Biochemist: A phenylalanine on the target sits among side chains from two of the binder's helices. The target is a helix-turn-helix domain protein from the Terrabacteria group, and the design is a 73-residue minibinder.

Target: MEEKTVGQMIAEAREKAGLSKNQLGELAGVSHTEISRIESGEREIPNPKTLRKISKHIGVNYNDLMYAAGLGMQVTPLNPFLKRYYSTLKGAELDEALINTLGSIDNWNALVKSLKKRLDDNDILENEKEVVLQTIEDTEYQINSANEIVKLLHSAKTKERIENERKD

Starting binder: MTREEFVEILKQAKKEHPEEEELNVFSDEELEERVKRFSDRDFRMLAKMAEVADGDLEDLRQVMIHVPKVPPQ

This is the structural model for those sequences.
């Protein structure tokens, strides 16, 4: 199955909507230069808040854009329910959850780096700076929440190993 | 748990609690279509969460909160 980049999806839908890059940039709160970077793939990981605004104006599903950008399911901070859920995971399910959570952390760290690069761009809009800073903070909170999940999963893995050794 | 069983659990919670905004993010039709499009891996995760919730309203709110966070295929 051929994969379209997030940039290709945006370029195609923007042209179908009859919008220039300048017009889309104005609607999304970024410069036309940033729209060009997103569409070309020079901005490998666009700001999710920019993607949300873009999706509203060109009629593309926001989650489809996020998936295409490599930004999967967002993490919910641990709560008593999620602690129970993660505590039920064993064997392959536990391994899969751990691998997926670590991969998400890597992706979100890459997003933070991309957002910091955006702050240094000369074309960044003043209102956009506040949005980017908030996005960095939100993403770091997600990373911290994911790290707490990793700690819980590692603890469950250790408990499983000890129990298996006692039975043998 | 099948995708149909999962959807019916959430529909019932929506019906019993129409005042709960977090449970009523999707219409019944939107929920059905979205769940059909999930990968098997992502659906297994949600199905396990629903099993842990075991009909409890507060826990089912948590399950519903995760539905829009899962990308469709």
């Amino acid at each position: 199955m051929e994969e379209k980049t997030v940039g290709q999806m945006i370029a195609e839908a923007r042209e179908k909507a009859g919008l220039s890059k300048n017009q889309l940039g104005e609607l999304a709160g970024v410069s036309h230069t940033e729209i060009s970077r997103i569409e070309s793939g020079e901005r490998e990981i666009p700001n999710p808040k920019t993607l949300r605004k873009i999706s509203k104006h060109i009629g593309v599903n926001y989650n489809d854009l996020m998936y295409a950008a490599g930004l999967g399911m967002q993490v919910t901070p641990l709560n008593p329910f999620l602690k129970r859920y993660y505590s039920t995971l064993k064997g392959a399910e536990l391994d899969e959850a751990l691998i997926n959570t670590l991969g998400s952390i890597d992706n979100w760290n890459a997003l933070v780096k991309s957002l910091k690069k955006r702050l240094d761009d000369n074309d960044i809009l003043e209102n956009e700076k506040e949005v980017v800073l908030q996005t960095i903070e939100d993403t770091e909170y997600q990373i911290n929440s994911a790290n707490e999940i990793v700690k819980l999963l590692h603890s469950a893995k250790t408990k499983e190993r000890i129990e298996n050794e006692r039975k043998d | 748990m099948t995708r149909e069983e999962f959807v019916e659990i959430l529909k019932q919670a929506k019906k019993e609690h129409p005042e709960e905004e977090e449970l009523n993010v999707f219409s019944d039709e939107e929920l059905e279509e979205r769940v059909k499009r999930f990968s098997d891996r992502d659906f297994r995760m949600l199905a396990k969460m629903a099993e842990v919730a075991d009909g409890d309203l507060e826990d089912l709110r948590q399950v519903m909160i995760h539905v829009p966070k899962v990308p469709p295929q």

Structural biologist: That is target Phe81, which meets binder helices 3 and 4. Structures and binding effects here are all computed predictions, not measurements. Each step mutates the working design, the best binder so far.

Biochemist: The first mutation is aspartate 59 to arginine, in helix 4. The aspartate rests against target Phe81 and forms a salt bridge with Arg84. What happens?

Structural biologist: It is predicted to weaken binding greatly, and no reliable bound arrangement emerges. Placing a positive charge opposite Arg84 probably turns attraction into repulsion.

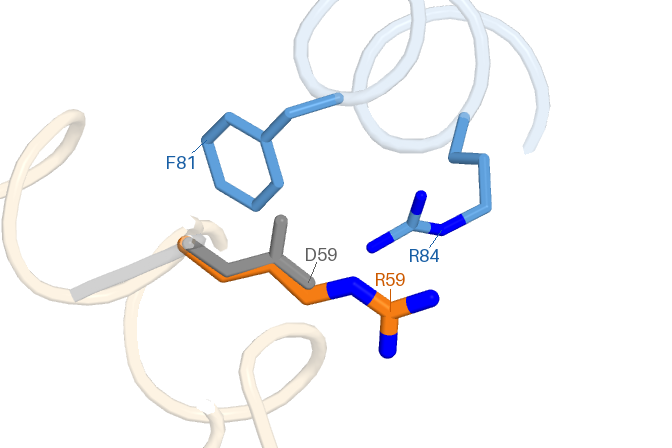
Aspartate 59 to arginine, with the old side chain gray, the new one orange, and target Phe81 and Arg84 blue. Each close-up shows one of several predicted models, with close polar atoms joined by dashes; the description keeps to bonds found in a majority of the models.

Biochemist: What about aspartate 59 to asparagine, with lysine 69 to methionine? That helix 4 lysine touches target Met73 and hydrogen-bonds to Thr76.

Structural biologist: The pair is predicted to weaken binding sharply, leaving the binder's placement uncertain. Asparagine lacks the charge for Arg84, and methionine lacks lysine's hydrogen-bonding amine. Either loss could be responsible.

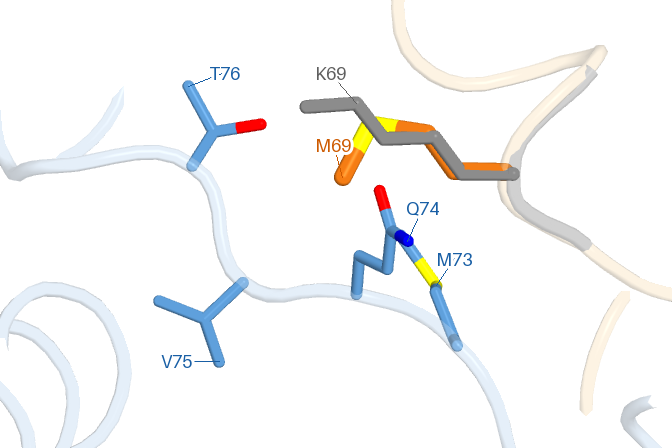
Lysine 69 to methionine, beside target Met73, Gln74, Val75 and Thr76.

Biochemist: Next come lysine 48 to tryptophan and histidine 66 to arginine. Lys48, in helix 3, lies against target Tyr85 and pairs with Glu93. His66, in helix 4, contacts target Met73 and Leu82 and hydrogen-bonds to Thr76.

Structural biologist: Together they are predicted to weaken binding greatly. The new contacts are uncertain. Losing the salt bridge is a plausible cause, though Arg66 may contribute.

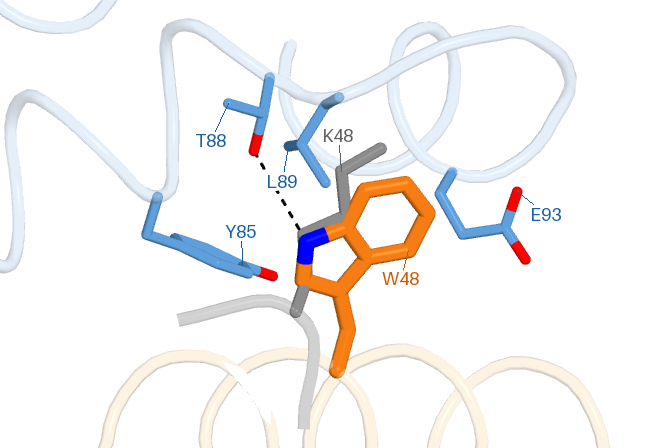
Lysine 48 to tryptophan, with target Tyr85, Thr88, Leu89 and Glu93.

Biochemist: And alanine 53 to lysine? This helix 3 alanine only grazes target Phe81.

Structural biologist: Binding is predicted to weaken severely, with no dependable model of the complex. A long, charged side chain may fit poorly beside that ring.

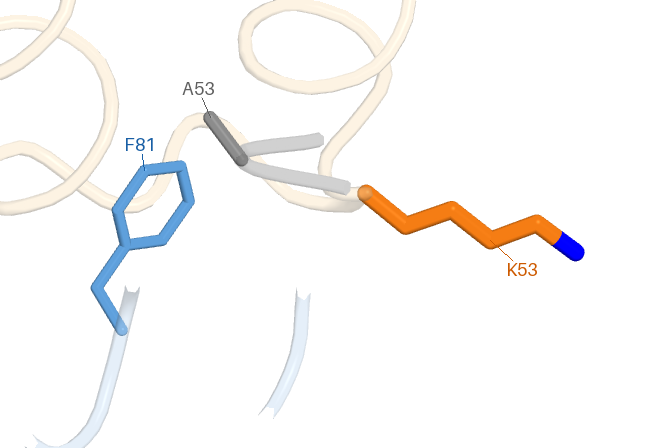
Alanine 53 to lysine, near target Phe81.

Biochemist: How does lysine 48 to leucine fare alone, at the contact with target Tyr85 and Glu93?

Structural biologist: It is predicted to weaken binding greatly, and the docking is unresolved. Leucine could offer the tyrosine a hydrophobic surface but cannot pair with glutamate, which suggests the charge matters.

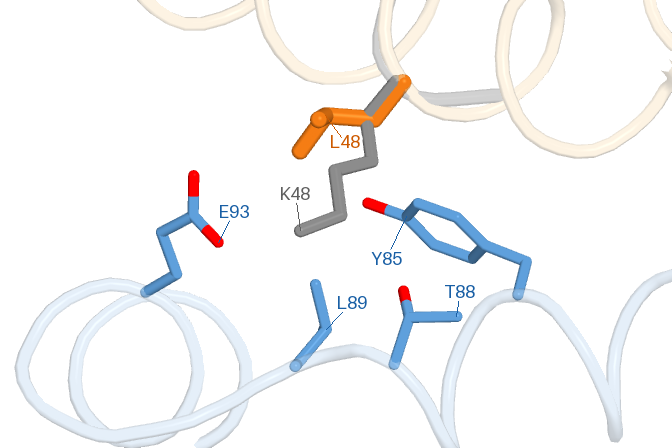
Lysine 48 to leucine, with target Tyr85, Thr88, Leu89 and Glu93.

Biochemist: Take alanine 53 to tyrosine, at the edge of target Phe81, with lysine 69 to arginine, where the binder meets target Met73 and Thr76.

Structural biologist: This step is predicted to weaken binding markedly and gives no trustworthy contacts. Tyrosine may crowd position 53, as lysine might, but its effect cannot be separated from the arginine's.

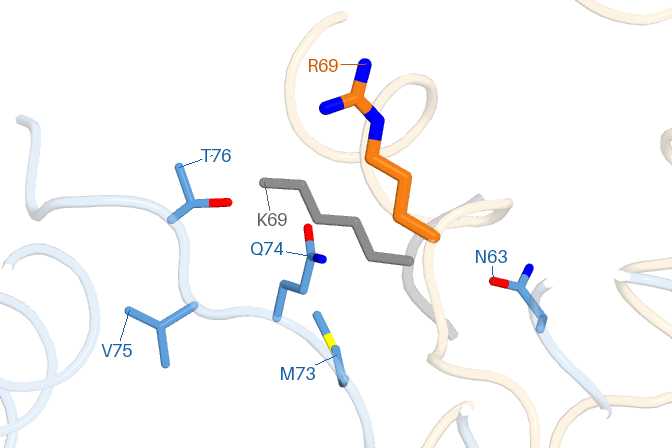
Lysine 69 to arginine, among target Asn63, Met73, Gln74, Val75 and Thr76.

Biochemist: What of lysine 48 to methionine and valine 63 to leucine? The lysine engages target Tyr85 and Glu93, while the valine, in helix 4, presses on target Phe81.

Structural biologist: They are predicted to weaken binding greatly, with no clear placement. Methionine cannot form the salt bridge, and the larger leucine might crowd Phe81. The starting sequence remains the working design.

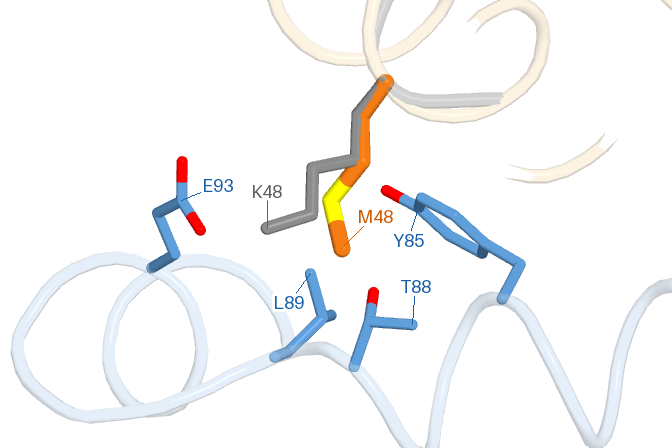
Lysine 48 to methionine, with target Tyr85, Thr88, Leu89 and Glu93.

Biochemist: Then proline 68 to alanine, in helix 4? The proline's backbone hydrogen-bonds to target Asn63.

Structural biologist: That is predicted to strengthen binding, and it joins the working design. Ala68 only brushes target Asn61, Asn63 and Asp64, while binder Met45 and Lys69 lose contact with target Met73. The contacts do not explain the gain; perhaps removing proline relaxes the helix.

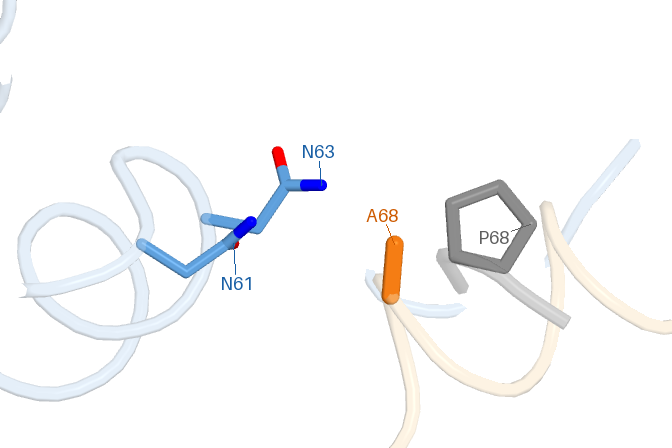
Proline 68 to alanine, beside target Asn61 and Asn63.

Biochemist: Now phenylalanine 38 to tyrosine with alanine 68 to glutamate. Phe38 sits in a loop without persistent target contact, and Ala68 has those light touches.

Structural biologist: The pair is predicted to leave binding about unchanged, so neither is kept. Tyr38 finds no steady partner, while Glu68 hydrogen-bonds to target Asn63 through backbone and side chain. Binder Met45 and Ala53 gain packing against target Tyr85 and Phe81 respectively, but binder His66 leaves target Leu82. Gains and losses may cancel.

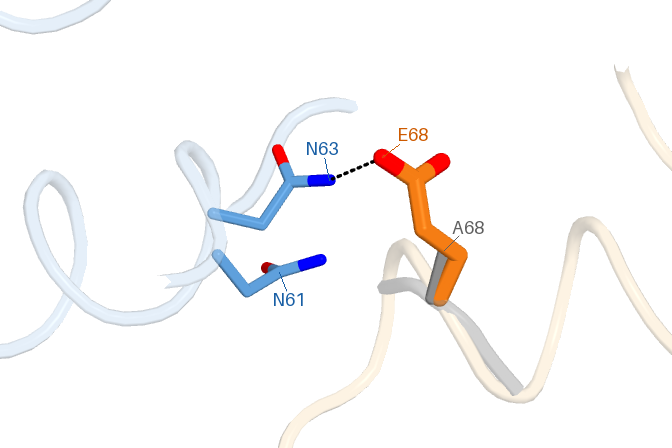
Alanine 68 to glutamate, beside target Asn61 and Asn63.

Biochemist: What about aspartate 59 to lysine with proline 72 to phenylalanine? Asp59 meets target Phe81 and Arg84, and the loop proline skims target Asp64.

Structural biologist: Binding is predicted to weaken greatly, and the bound geometry is uncertain. Repulsion from Arg84 would fit the earlier arginine result, although the phenylalanine could share the blame.

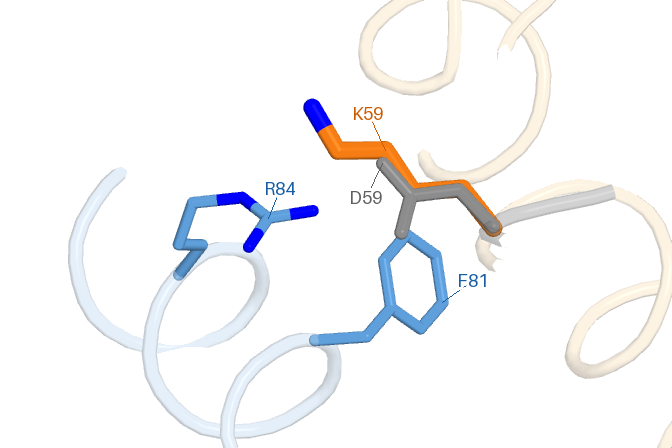
Aspartate 59 to lysine, with target Phe81 and Arg84.

Biochemist: And phenylalanine 26 to methionine? This loop residue leans on target Asn61.

Structural biologist: The mutation is predicted to strengthen binding and is carried forward. Met26 has no lasting target contact, but the backbone of binder Ala68 now hydrogen-bonds to Asn61. Binder Val52 and His66 also gain packing against target Arg84 and Thr76 respectively. Removing the ring may let the interface settle.

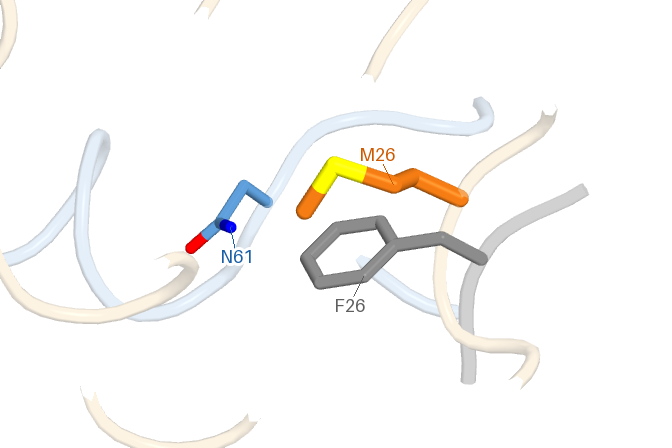
Phenylalanine 26 to methionine, near target Asn61.

Biochemist: Next are glutamine 62 to isoleucine and proline 71 to alanine. Gln62, in helix 4, hydrogen-bonds to target Asn79 and touches Phe81. Pro71, in a loop, rests on target Tyr67 and Met73.

Structural biologist: They are predicted to weaken binding and are dropped. Ile62 contacts target Phe81 and Leu82, and binder Ala53 closes on Phe81, but Ala71 scarcely reaches target Asp64 and Met73. The lost hydrogen bond, the lost proline packing, or both may outweigh the additions.

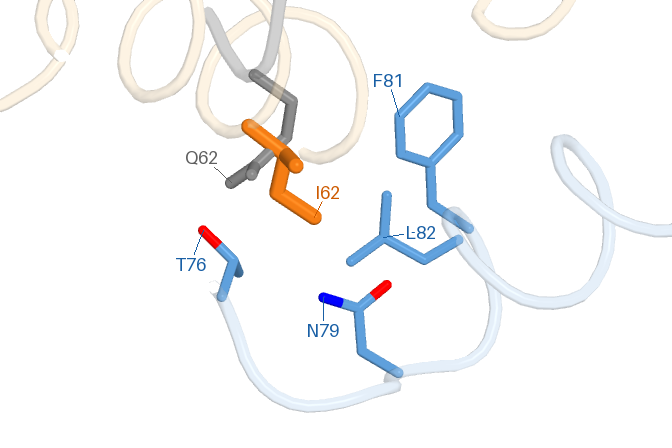
Glutamine 62 to isoleucine, among target Thr76, Asn79, Phe81 and Leu82.

Biochemist: What does phenylalanine 38 to tyrosine do alone? Phe38 still has no steady target partner.

Structural biologist: It is predicted to weaken binding greatly. Tyr38 has no partner either. Binder Met45, Ala53 and Gln73 gain contacts with target Tyr85, Phe81 and Tyr67 respectively, while binder Val52 loses target Arg84 and binder His66 loses target Thr76 and Leu82. The effect seems indirect and dependent on context, since the tyrosine is tolerated alongside binder Glu68 and Phe26.

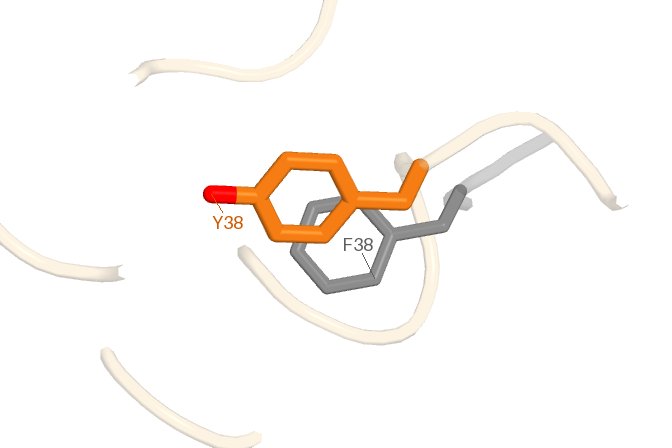
Phenylalanine 38 to tyrosine, with no target residue close enough to draw.

Biochemist: And lysine 14 to methionine, in helix 1, also without regular target contact?

Structural biologist: Binding is predicted to stay about the same. Methionine does not engage the target either, which probably explains it. The working design keeps lysine.

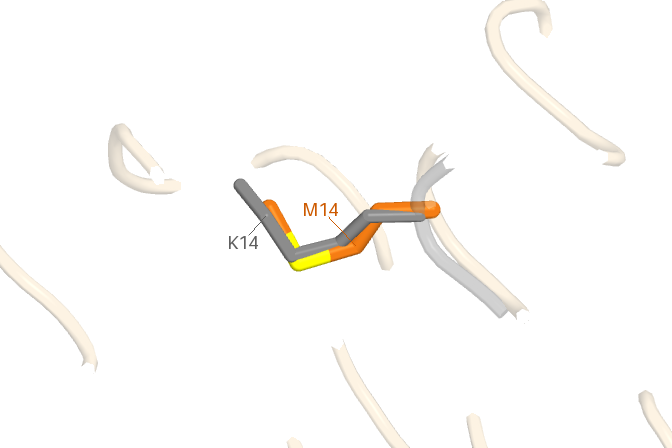
Lysine 14 to methionine, with no target residue close enough to draw.

Biochemist: How about lysine 48 to arginine with histidine 66 to glutamate? Lys48 now lies against target Tyr85 and Leu89 and pairs with Glu93, while His66 touches target Thr76 and Leu82.

Structural biologist: This step is predicted to strengthen binding, and both mutations stay. Arg48 retains the Tyr85 packing and Glu93 salt bridge, Glu66 hydrogen-bonds to Thr76, and binder Ala53 settles against target Phe81, though both leucine contacts go. Arginine preserves the positive charge and glutamate suits a threonine hydroxyl, so either may help.

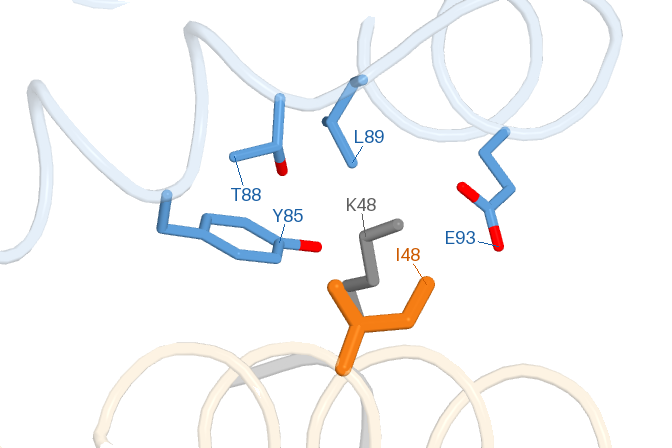
Lysine 48 to isoleucine, with target Tyr85, Thr88, Leu89 and Glu93.

Biochemist: Just before that pair, and on the same working design, comes lysine 48 to isoleucine alone, at those same contacts with target Tyr85, Leu89 and Glu93. How does it compare?

Structural biologist: It is predicted to weaken binding greatly, gives no reliable placement and is discarded. Like leucine, isoleucine probably falls short because it cannot pair with Glu93, whereas the arginine that follows it can.

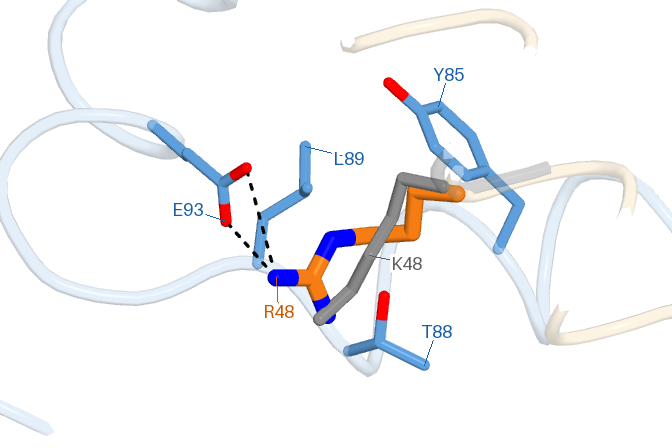
Lysine 48 to arginine, with target Tyr85, Thr88, Leu89 and Glu93.

Biochemist: Which design is best overall?

Structural biologist: The one with Met26, Arg48, Glu66 and Ala68, a combination predicted to strengthen binding greatly over the start.

Its sequence: MTREEFVEILKQAKKEHPEEEELNVMSDEELEERVKRFSDRDFRMLARMAEVADGDLEDLRQVMIEVAKVPPQ

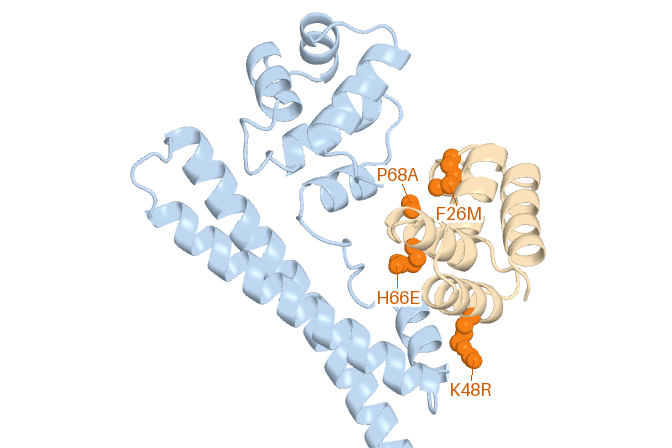
The whole final complex, with the target pale blue, the binder pale orange and the mutated side chains as orange spheres.

Biochemist: So what does this target want from a binder?

Structural biologist: The predictions favor hydrophobic packing around target Phe81 and Tyr85, from binder Met49, Val52, Val63 and a small Ala53. Complementary charges flank it: an acid at binder position 59 for target Arg84, a base at 48 for target Glu93, and binder Arg44 and Arg34 for target Glu96 and Asp64 respectively. Binder Gln62 hydrogen-bonds to target Asn79, and binder Glu66 and Lys69 to target Thr76, while binder Pro71 covers target Tyr67 and Met73.

They also favor alanine over proline at 68 and methionine over phenylalanine at 26. They disfavor uncharged residues at 48, positive charge at 59, probably bulk at 53, and tyrosine at 38 once Met26 and Ala68 are in place.